# Side-chain changes in a nanobody designed against a DUF2283 protein

The target was a DUF2283 domain-containing protein from Bacillaceae.

Target sequence: MIKRIEFNKEVKIGYIQVIKEIKAGMVHETDELKVNPYINLDLDKDNRIIGLEIFRDEANALKNASSKDNFYLKRDNMYSLRLNDNEVASRYSYLGLEFCFSEENHRGFIGFDILDISKYPEKTL

Starting nanobody, numbered sequentially along the chain: QVQLVESGGGLVQAEGSLRLSCLVSGDIFSIATVGWYRQAPGKQREFVARISFVGLISYADSVRGRFTISKDNSKKTLYLQMGSLQPEDTAVYYCRLQSSNDYWGQGTQVTVSS

This is the structural model for those sequences.
């Protein structure tokens, strides 16, 4: 069973399950985030971002993270994940998520907002 | 230093099968993300298959159902079983290991004759 957040310090790779359960065969395609090549997007057949694979120094954001019952913070009609308390300096929207970074060059990954709740049903989060 | 060495390429008739192997020097093989990519002449290198460090497997649409990625941690070897091969599968196939560094093999040629 893959944890909601996985991190391996030796290889500096982390994984975030965007949806609460990724089953075998659900990952259809894997892309790099255009603005940050250290973030890979696991996409399902409907082009939803279901998982994030994060490399190198960006993966350090996951170092002390843990899975919790309330993984996302709900705000109005969106869901938010924040891995730390850093101020957001830049953002990038793709496929219904908005990625948040502590540096203006889309580095220093902080987390993301799920803006398109029709694409990402609450029951799957 | 991590090194990746592909083998198993060659010439095969359409509808044939090949198994590629990628031998990896290094203990990080079992805990890193590994995959196969390919590059046909005049084209950009494209994703073929991947096993993420958490064990999730993904395939490019063009190979789904025909190719199977697997690995043997005790042998530090990544495999690509290729079936129902077509001429458009002709390419140099590359093994990749992603960790704190990004490692590529030298490639192995696969040629599928009609």
């Amino acid at each position: 069973m893959i944890k909601r957040i996985e991190f391996n310090k030796e290889v500096k790779i982390g994984y975030i399950q965007v949806i609460k359960e990724i089953k075998a065969g659900m990952v259809h395609e894997t892309d790099e985030l255009k603005v940050n090549p250290y973030i890979n997007l696991d996409l399902d057949k409907d082009n939803r971002i279901i998982g994030l694979e994060i490399f190198r120094d960006e993966a350090n954001a996951l170092k002390n993270a843990s899975s919790k019952d309330n993984f996302y913070l709900k705000r109005d009609n969106m869901y938010s994940l924040r891995l730390n308390d850093n101020e957001v300096a830049s953002r990038y929207s793709y496929l219904g998520l908005e990625f948040c970074f502590s540096e203006e060059n889309h580095r220093g990954f902080i987390g993301f907002d799920i803006l398109d709740i029709s694409k990402y049903p609450e029951k799957t989060l | 230093q991590v090194q990746l060495v592909e083998s198993g390429g060659g010439l095969v008739q359409a509808e044939g099968s090949l198994r590629l192997s990628c031998l990896v020097s290094g203990d990080i093989f079992s805990i890193a993300t590994v995959g196969w990519y390919r590059q046909a002449p005049g084209k950009q290198r494209e994703f073929v298959a991947r096993i993420s460090f958490v064990g999730l497997i993904s395939y490019a649409d063009s190979v789904r159902g025909r190719f199977t990625i697997s690995k043997d941690n005790s042998k530090k070897t990544l495999y690509l079983q290729m079936g129902s091969l077509q001429p458009e599968d002709t390419a140099v196939y590359y093994c990749r290991l992603q960790s704190s560094n990004d490692y590529w093999g030298q490639g192995t040629q696969v040629t599928v004759s009609s």

All structures and binding outcomes described here were computed, and none was measured.

## Step 1: V54P and Q98Y

The predicted affinity conferred by V54P and Q98Y fell far below that of the starting design, which remained the baseline. In CDR2, Val54 had rested against the target's Ile2, Glu6 and Tyr15, whereas proline reached only the latter two. In CDR3, Tyr98 met target Phe55 as glutamine had. Binder Arg50 gained a salt bridge to target Asp42, but binder Phe53, Leu56 and Ser58 lost contacts with target Tyr15, Val27 and Thr30, respectively. Proline's constrained backbone may have disturbed CDR2, although neither change was tested alone.

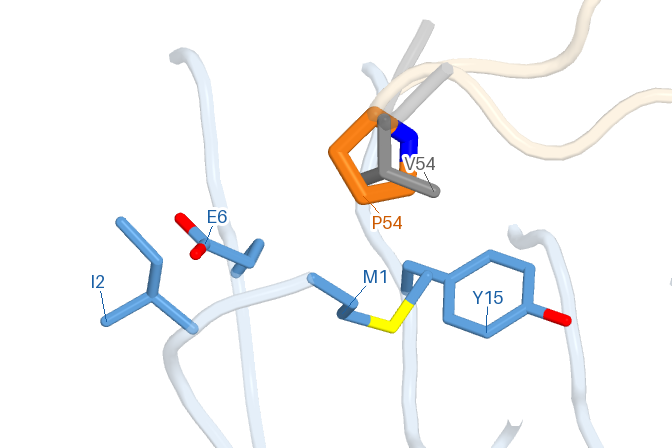
V54P, with the old side chain in gray, the new one in orange and target Met1, Ile2, Glu6 and Tyr15 in blue. Only one of the repeated predictions is pictured each time, with dashes for its possible hydrogen bonds; the discussion ignores those that don't recur across predictions.

## Step 2: R50Y

Scoring of R50Y against the target placed its predicted binding below the baseline, and arginine was retained. Arg50, in CDR2, had only grazed target Thr30, Asn40 and Glu53, while tyrosine formed hydrogen bonds to Thr30, Asp42 and Glu53. The added bonds therefore did not explain the result. Possibly a positive charge suited this acidic patch better than a neutral hydroxyl did.

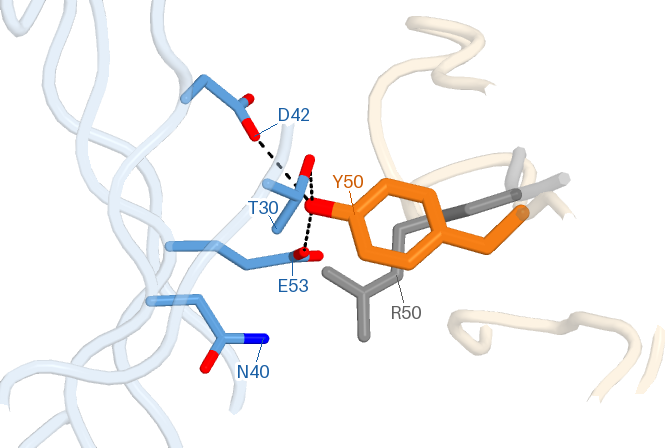
R50Y beside target Thr30, Asn40, Asp42 and Glu53.

## Step 3: F53N and L56I

The binder with F53N and L56I was predicted to underperform the baseline, and both CDR2 changes were dropped. Binder Phe53 had lain across the target's strand residues Glu6, Asn8, Ile13, Gly14 and Tyr15. Asparagine kept only the Ile13 contact and a backbone hydrogen bond to target Glu53. Ile56 preserved the leucine's contacts with target Ile2, Tyr15 and Ile22 but missed Val27. Both changes reduced packing, so either could have contributed.

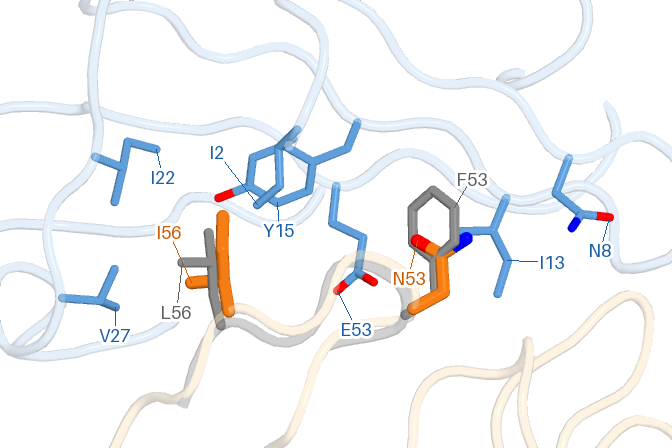
F53N and L56I with target Ile2, Asn8, Ile13, Tyr15, Ile22, Val27 and Glu53.

## Step 4: F53D

The F53D variant probably bound the target far worse than the baseline, according to the model, and was discarded. It could not be placed reliably on the target, so no new contacts could be assigned. Aspartate removed the ring that had covered target Gly14 and its neighbors, and it may also have been repelled by target Glu6 and Glu53.

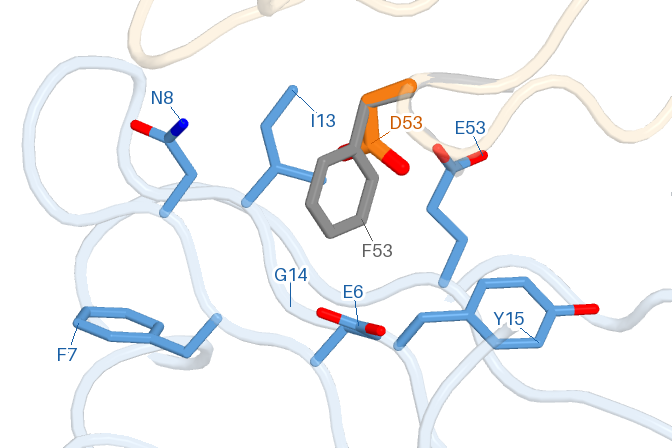
F53D, laid onto the earlier design's pose, with target Glu6, Asn8, Ile13, Gly14, Tyr15 and Glu53.

## Step 5: S52A and S58V

The predicted affinity conferred by S52A and S58V exceeded that of the baseline, and this variant became the new baseline. Both positions lay in CDR2. Ala52, like serine, only brushed target Glu53. Val58 exchanged a hydrogen bond to target Thr30 for nonpolar contact with Thr30 and Val27, although binder Leu56 lost its own hold on Val27.

Framework Phe47 also settled against target Thr30, and binder Arg50 gained a hydrogen bond to that residue and a salt bridge to Asp42. The gain plausibly came from this closer fit around Thr30, but the two changes were not separated.

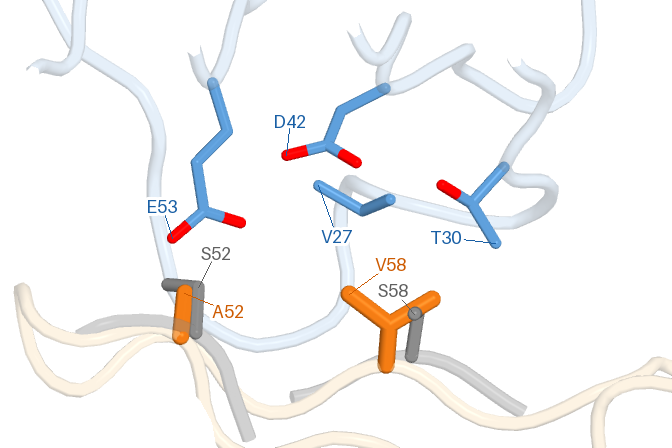
S58V and S52A with target Val27, Thr30, Asp42 and Glu53.

## Step 6: A52I and Y59R

Scoring of A52I and Y59R placed their predicted binding below the baseline, which was kept. Ile52 made fuller contact than alanine had, reaching target Tyr15 and Glu53. Arg59, also in CDR2, remained as marginal to target His28 as tyrosine had been, and framework Arg64 lost its hydrogen bond to the His28 backbone. That loss, or crowding by the branched isoleucine, may have outweighed the extra packing.

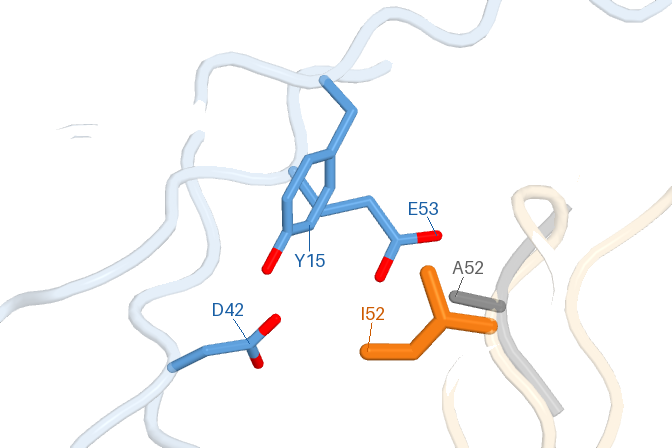
A52I beside target Tyr15, Asp42 and Glu53.

## Step 7: F53T and L56Y

The binder with F53T and L56Y was predicted to underperform the baseline by a wide margin and was not carried forward. The model found no dependable binding arrangement. Threonine was presumably too small to replace the ring of binder Phe53, and tyrosine may have been too bulky for the site among target Ile2, Tyr15 and Ile22 that Leu56 had occupied.

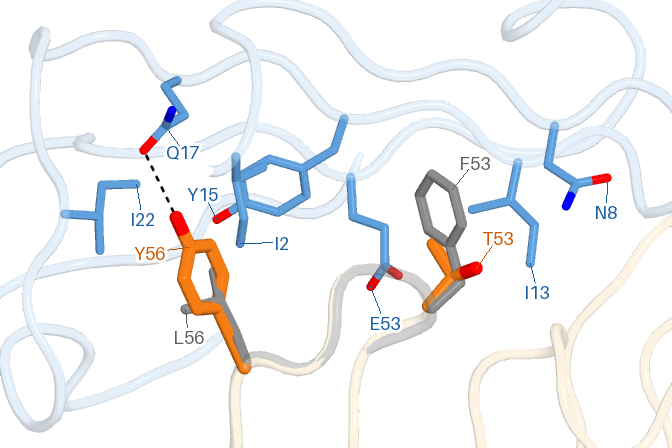
F53T and L56Y with target Ile2, Asn8, Ile13, Tyr15, Ile22 and Glu53.

## Step 8: R96N and D102Q

The variant with R96N and D102Q was expected to bind worse than the baseline and was set aside. In CDR3, Arg96 had lain just within reach of target Glu32, and Asp102 just within reach of target Arg56. Neither replacement held a persistent contact. Each change neutralized a residue facing an opposite charge, so even these loose pairings may have supplied useful attraction.

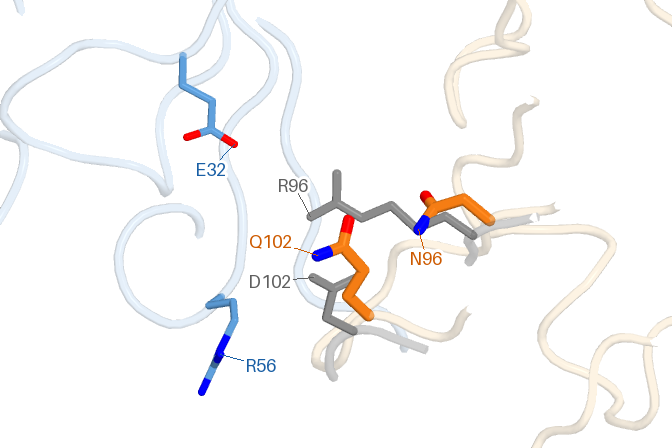
D102Q and R96N with target Glu32 and Arg56.

## Step 9: Y59D and S99V

The predicted affinity conferred by Y59D and S99V surpassed that of the baseline, and both changes were adopted. Asp59 stayed at the fringe of target His28. In CDR3, Val99 lay against the target's loop residue Val11 as serine had, but offered a nonpolar surface that probably suited it better.

Binder Leu56 regained target Val27, Val58 reached Glu29, and Arg64 added a hydrogen bond to His28. Meanwhile, binder Ile28, Ile31 and Phe53 lost packing against target Val11, Glu10 and Asn8, respectively.

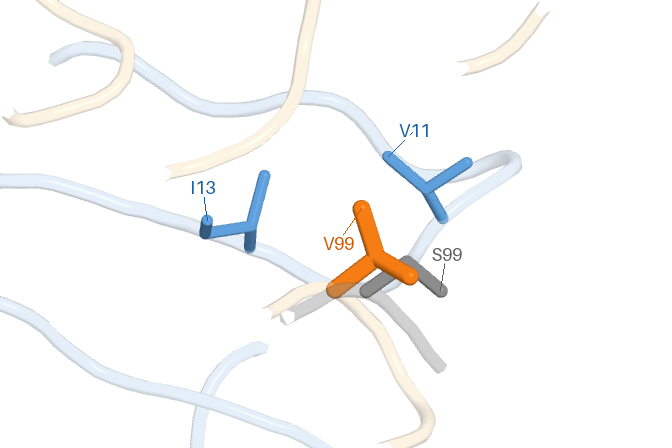
S99V beside target Val11 and Ile13.

## Step 10: I28V and F53W

Scoring of I28V and F53W placed their predicted binding far below the baseline, and neither was kept. No credible complex was obtained. Ile28, in CDR1, had by then only skimmed target Val11, whereas binder Phe53 had covered Glu6, Ile13, Gly14 and Tyr15. Tryptophan was thus the likelier cause, perhaps because its larger ring did not fit, although it was not tested alone.

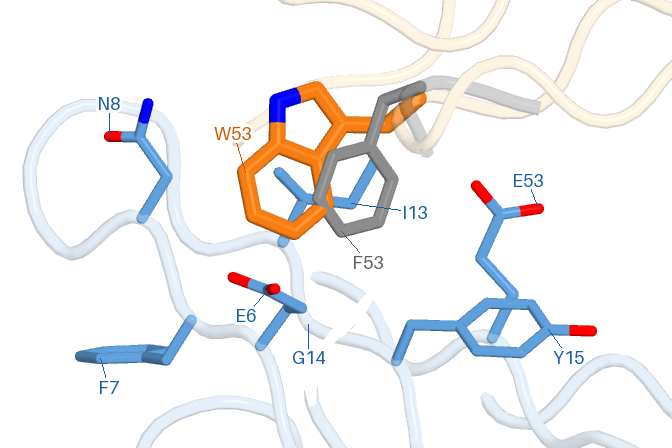
F53W with target Glu6, Asn8, Ile13, Gly14, Tyr15 and Glu53.

## Step 11: D59Y

The binder with D59Y roughly matched the baseline in predicted binding, and Asp59 stayed in place. Both residues made only glancing contact with target His28, and the loss of one hydrogen bond from binder Arg64 to His28 had little apparent cost. Because this change reversed half of step 9, it pointed to S99V as the main source of that gain.

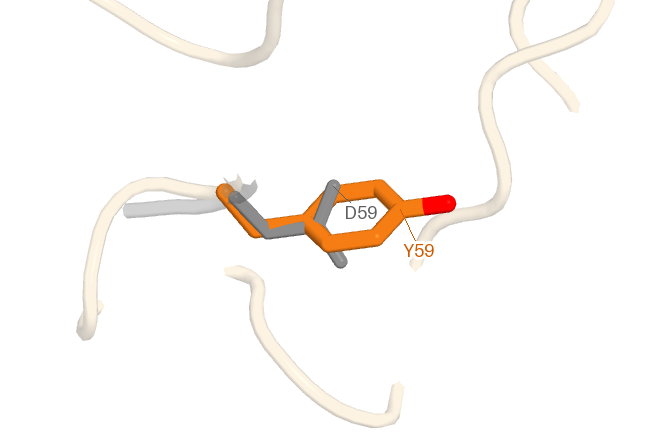
D59Y, with no target residue close enough to be drawn.

## Step 12: D102G

The D102G variant was predicted to bind far worse than the baseline and was rejected. Glycine gave up the aspartate's slight contact with target Arg56, a loss that seemed too small to explain the result. Removing the charge may have mattered, and glycine's flexibility may also have loosened CDR3.

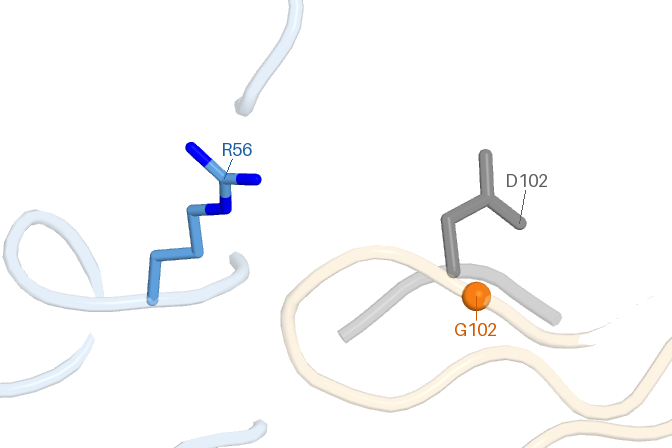
D102G near target Arg56.

## Step 13: V54F and S100E

The predicted affinity conferred by V54F and S100E trailed far behind that of the baseline, which stood. In CDR3, Glu100 preserved the serine's backbone hydrogen bonds to target Val11 and Arg56 and its packing against Lys12, and it added a salt bridge to Lys12. Phe54, however, kept target Glu6 and Tyr15 but lost Ile2. Binder Leu56 also lost target Ile2 and Val27, and Arg50 lost its bond to Thr30. These losses suggested that the larger residue at position 54 had unseated CDR2, though a cost from Glu100 could not be excluded.

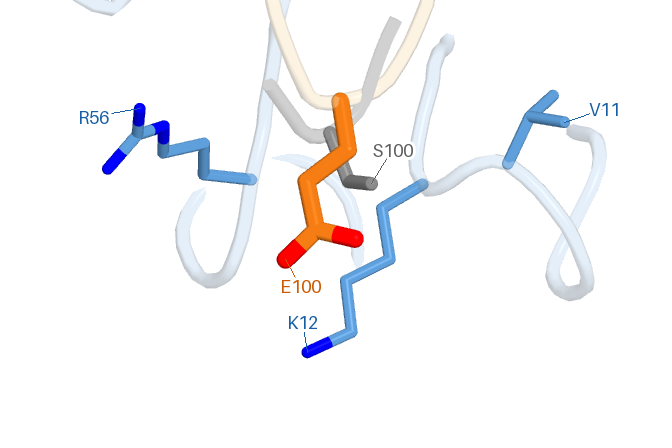
S100E with target Val11, Lys12 and Arg56.

## Step 14: F53L

Scoring of F53L placed its predicted binding far below the baseline, and phenylalanine was retained. Even this nonpolar substitution left the binder without a well-defined position on the target. The surface over target Ile13, Gly14 and Tyr15 apparently favored a flat ring of phenylalanine's size, since hydrophobicity alone was insufficient. The contacts did not reveal why the asparagine variant in step 3 had kept a defined pose when this one did not.

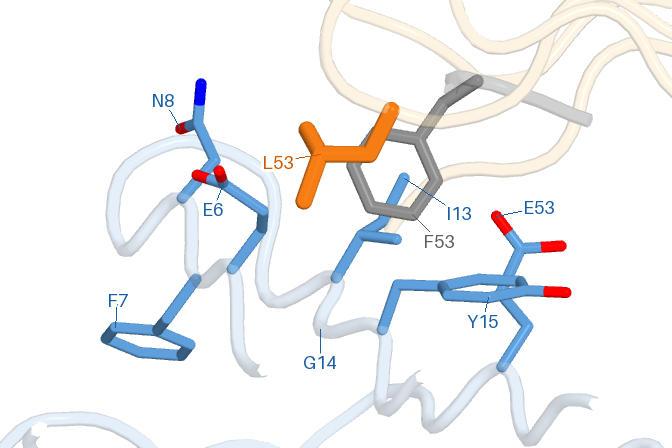
F53L with target Glu6, Asn8, Ile13, Gly14, Tyr15 and Glu53.

## Step 15: V54Y and D102E

The binder with V54Y and D102E was predicted to fall well short of the baseline and was dropped. Tyr54 touched target Glu6 and Tyr15 but missed Ile2, as proline and phenylalanine had. Glu102 kept the negative charge but made no lasting contact with target Arg56. The pose shifted, and binder Phe53 gained target Phe7 and Asn8, while Thr33 in CDR1 lost its hydrogen bond and packing with target Glu53, and Arg50 lost its bond to Thr30. Either change could have driven the displacement.

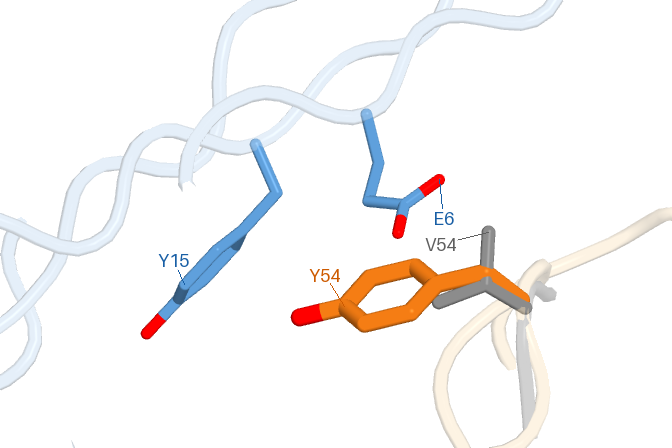
V54Y beside target Glu6 and Tyr15, with the old binder laid onto the new pose.

## Step 16: I31K

The I31K variant probably bound the target better than the baseline, as modelled, and the change was accepted. Ile31, in CDR1, had leaned on target Val11. Lysine kept that contact and added a salt bridge to the adjacent Glu10. Its hydrocarbon stem and charged tip appeared well matched to a loop that presented a nonpolar and an acidic residue side by side.

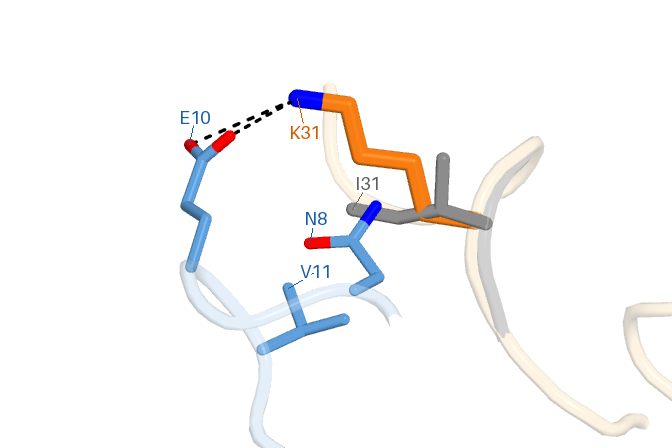
I31K with target Asn8, Glu10 and Val11.

## The resulting design and the target's preferences

The best design carried I31K, S52A, S58V, Y59D and S99V. It was predicted to bind far better than the starting nanobody, and its interface was modelled with confidence.

Final sequence: QVQLVESGGGLVQAEGSLRLSCLVSGDIFSKATVGWYRQAPGKQREFVARIAFVGLIVDADSVRGRFTISKDNSKKTLYLQMGSLQPEDTAVYYCRLQVSNDYWGQGTQVTVSS

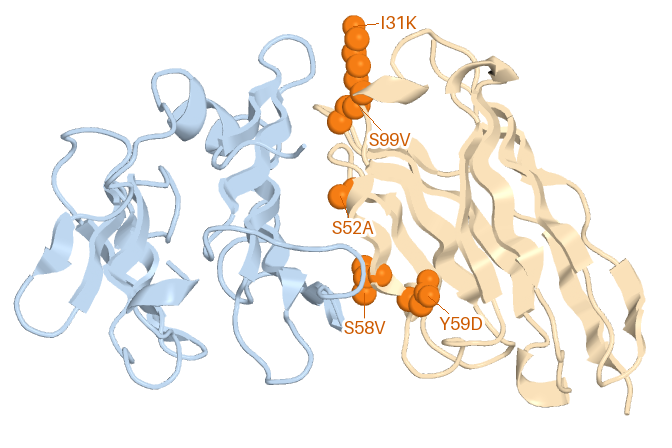
The whole final complex, with the target in pale blue, the binder in pale orange and side chains that differ from the start as orange spheres.

The predictions favored a closely fitted nonpolar CDR2. Binder Phe53 covered target Glu6, Ile13, Gly14 and Tyr15, and every variant that replaced it fared worse. Beside it, compact Val54 and aliphatic Leu56 shared target Ile2 and Tyr15, while Val58 lay along Val27 to Thr30, although changes at these positions were tested only in pairs.

Around this core, the predictions favored complementary polar groups. Binder Arg50 bridged target Asp42 and Glu53, Thr33 bonded to Glu53, and Lys31 paired with Glu10. Framework Asp61 and Arg64, which were never varied, bonded to target His28. In CDR3, nonpolar Val99 suited target Val11, the Ser100 backbone bonded to Val11 and Arg56, and Asp102 was preferred despite its slight contact. Position 59 accepted aspartate or tyrosine.

The predictions argued against replacing binder Phe53, Arg50 or Asp102 and, less conclusively, against proline or an aromatic residue at position 54 and added bulk at positions 52 and 56. A new hydrogen bond or salt bridge did not ensure a predicted gain, and the one clearly helpful single change added a charge pair while keeping the existing packing.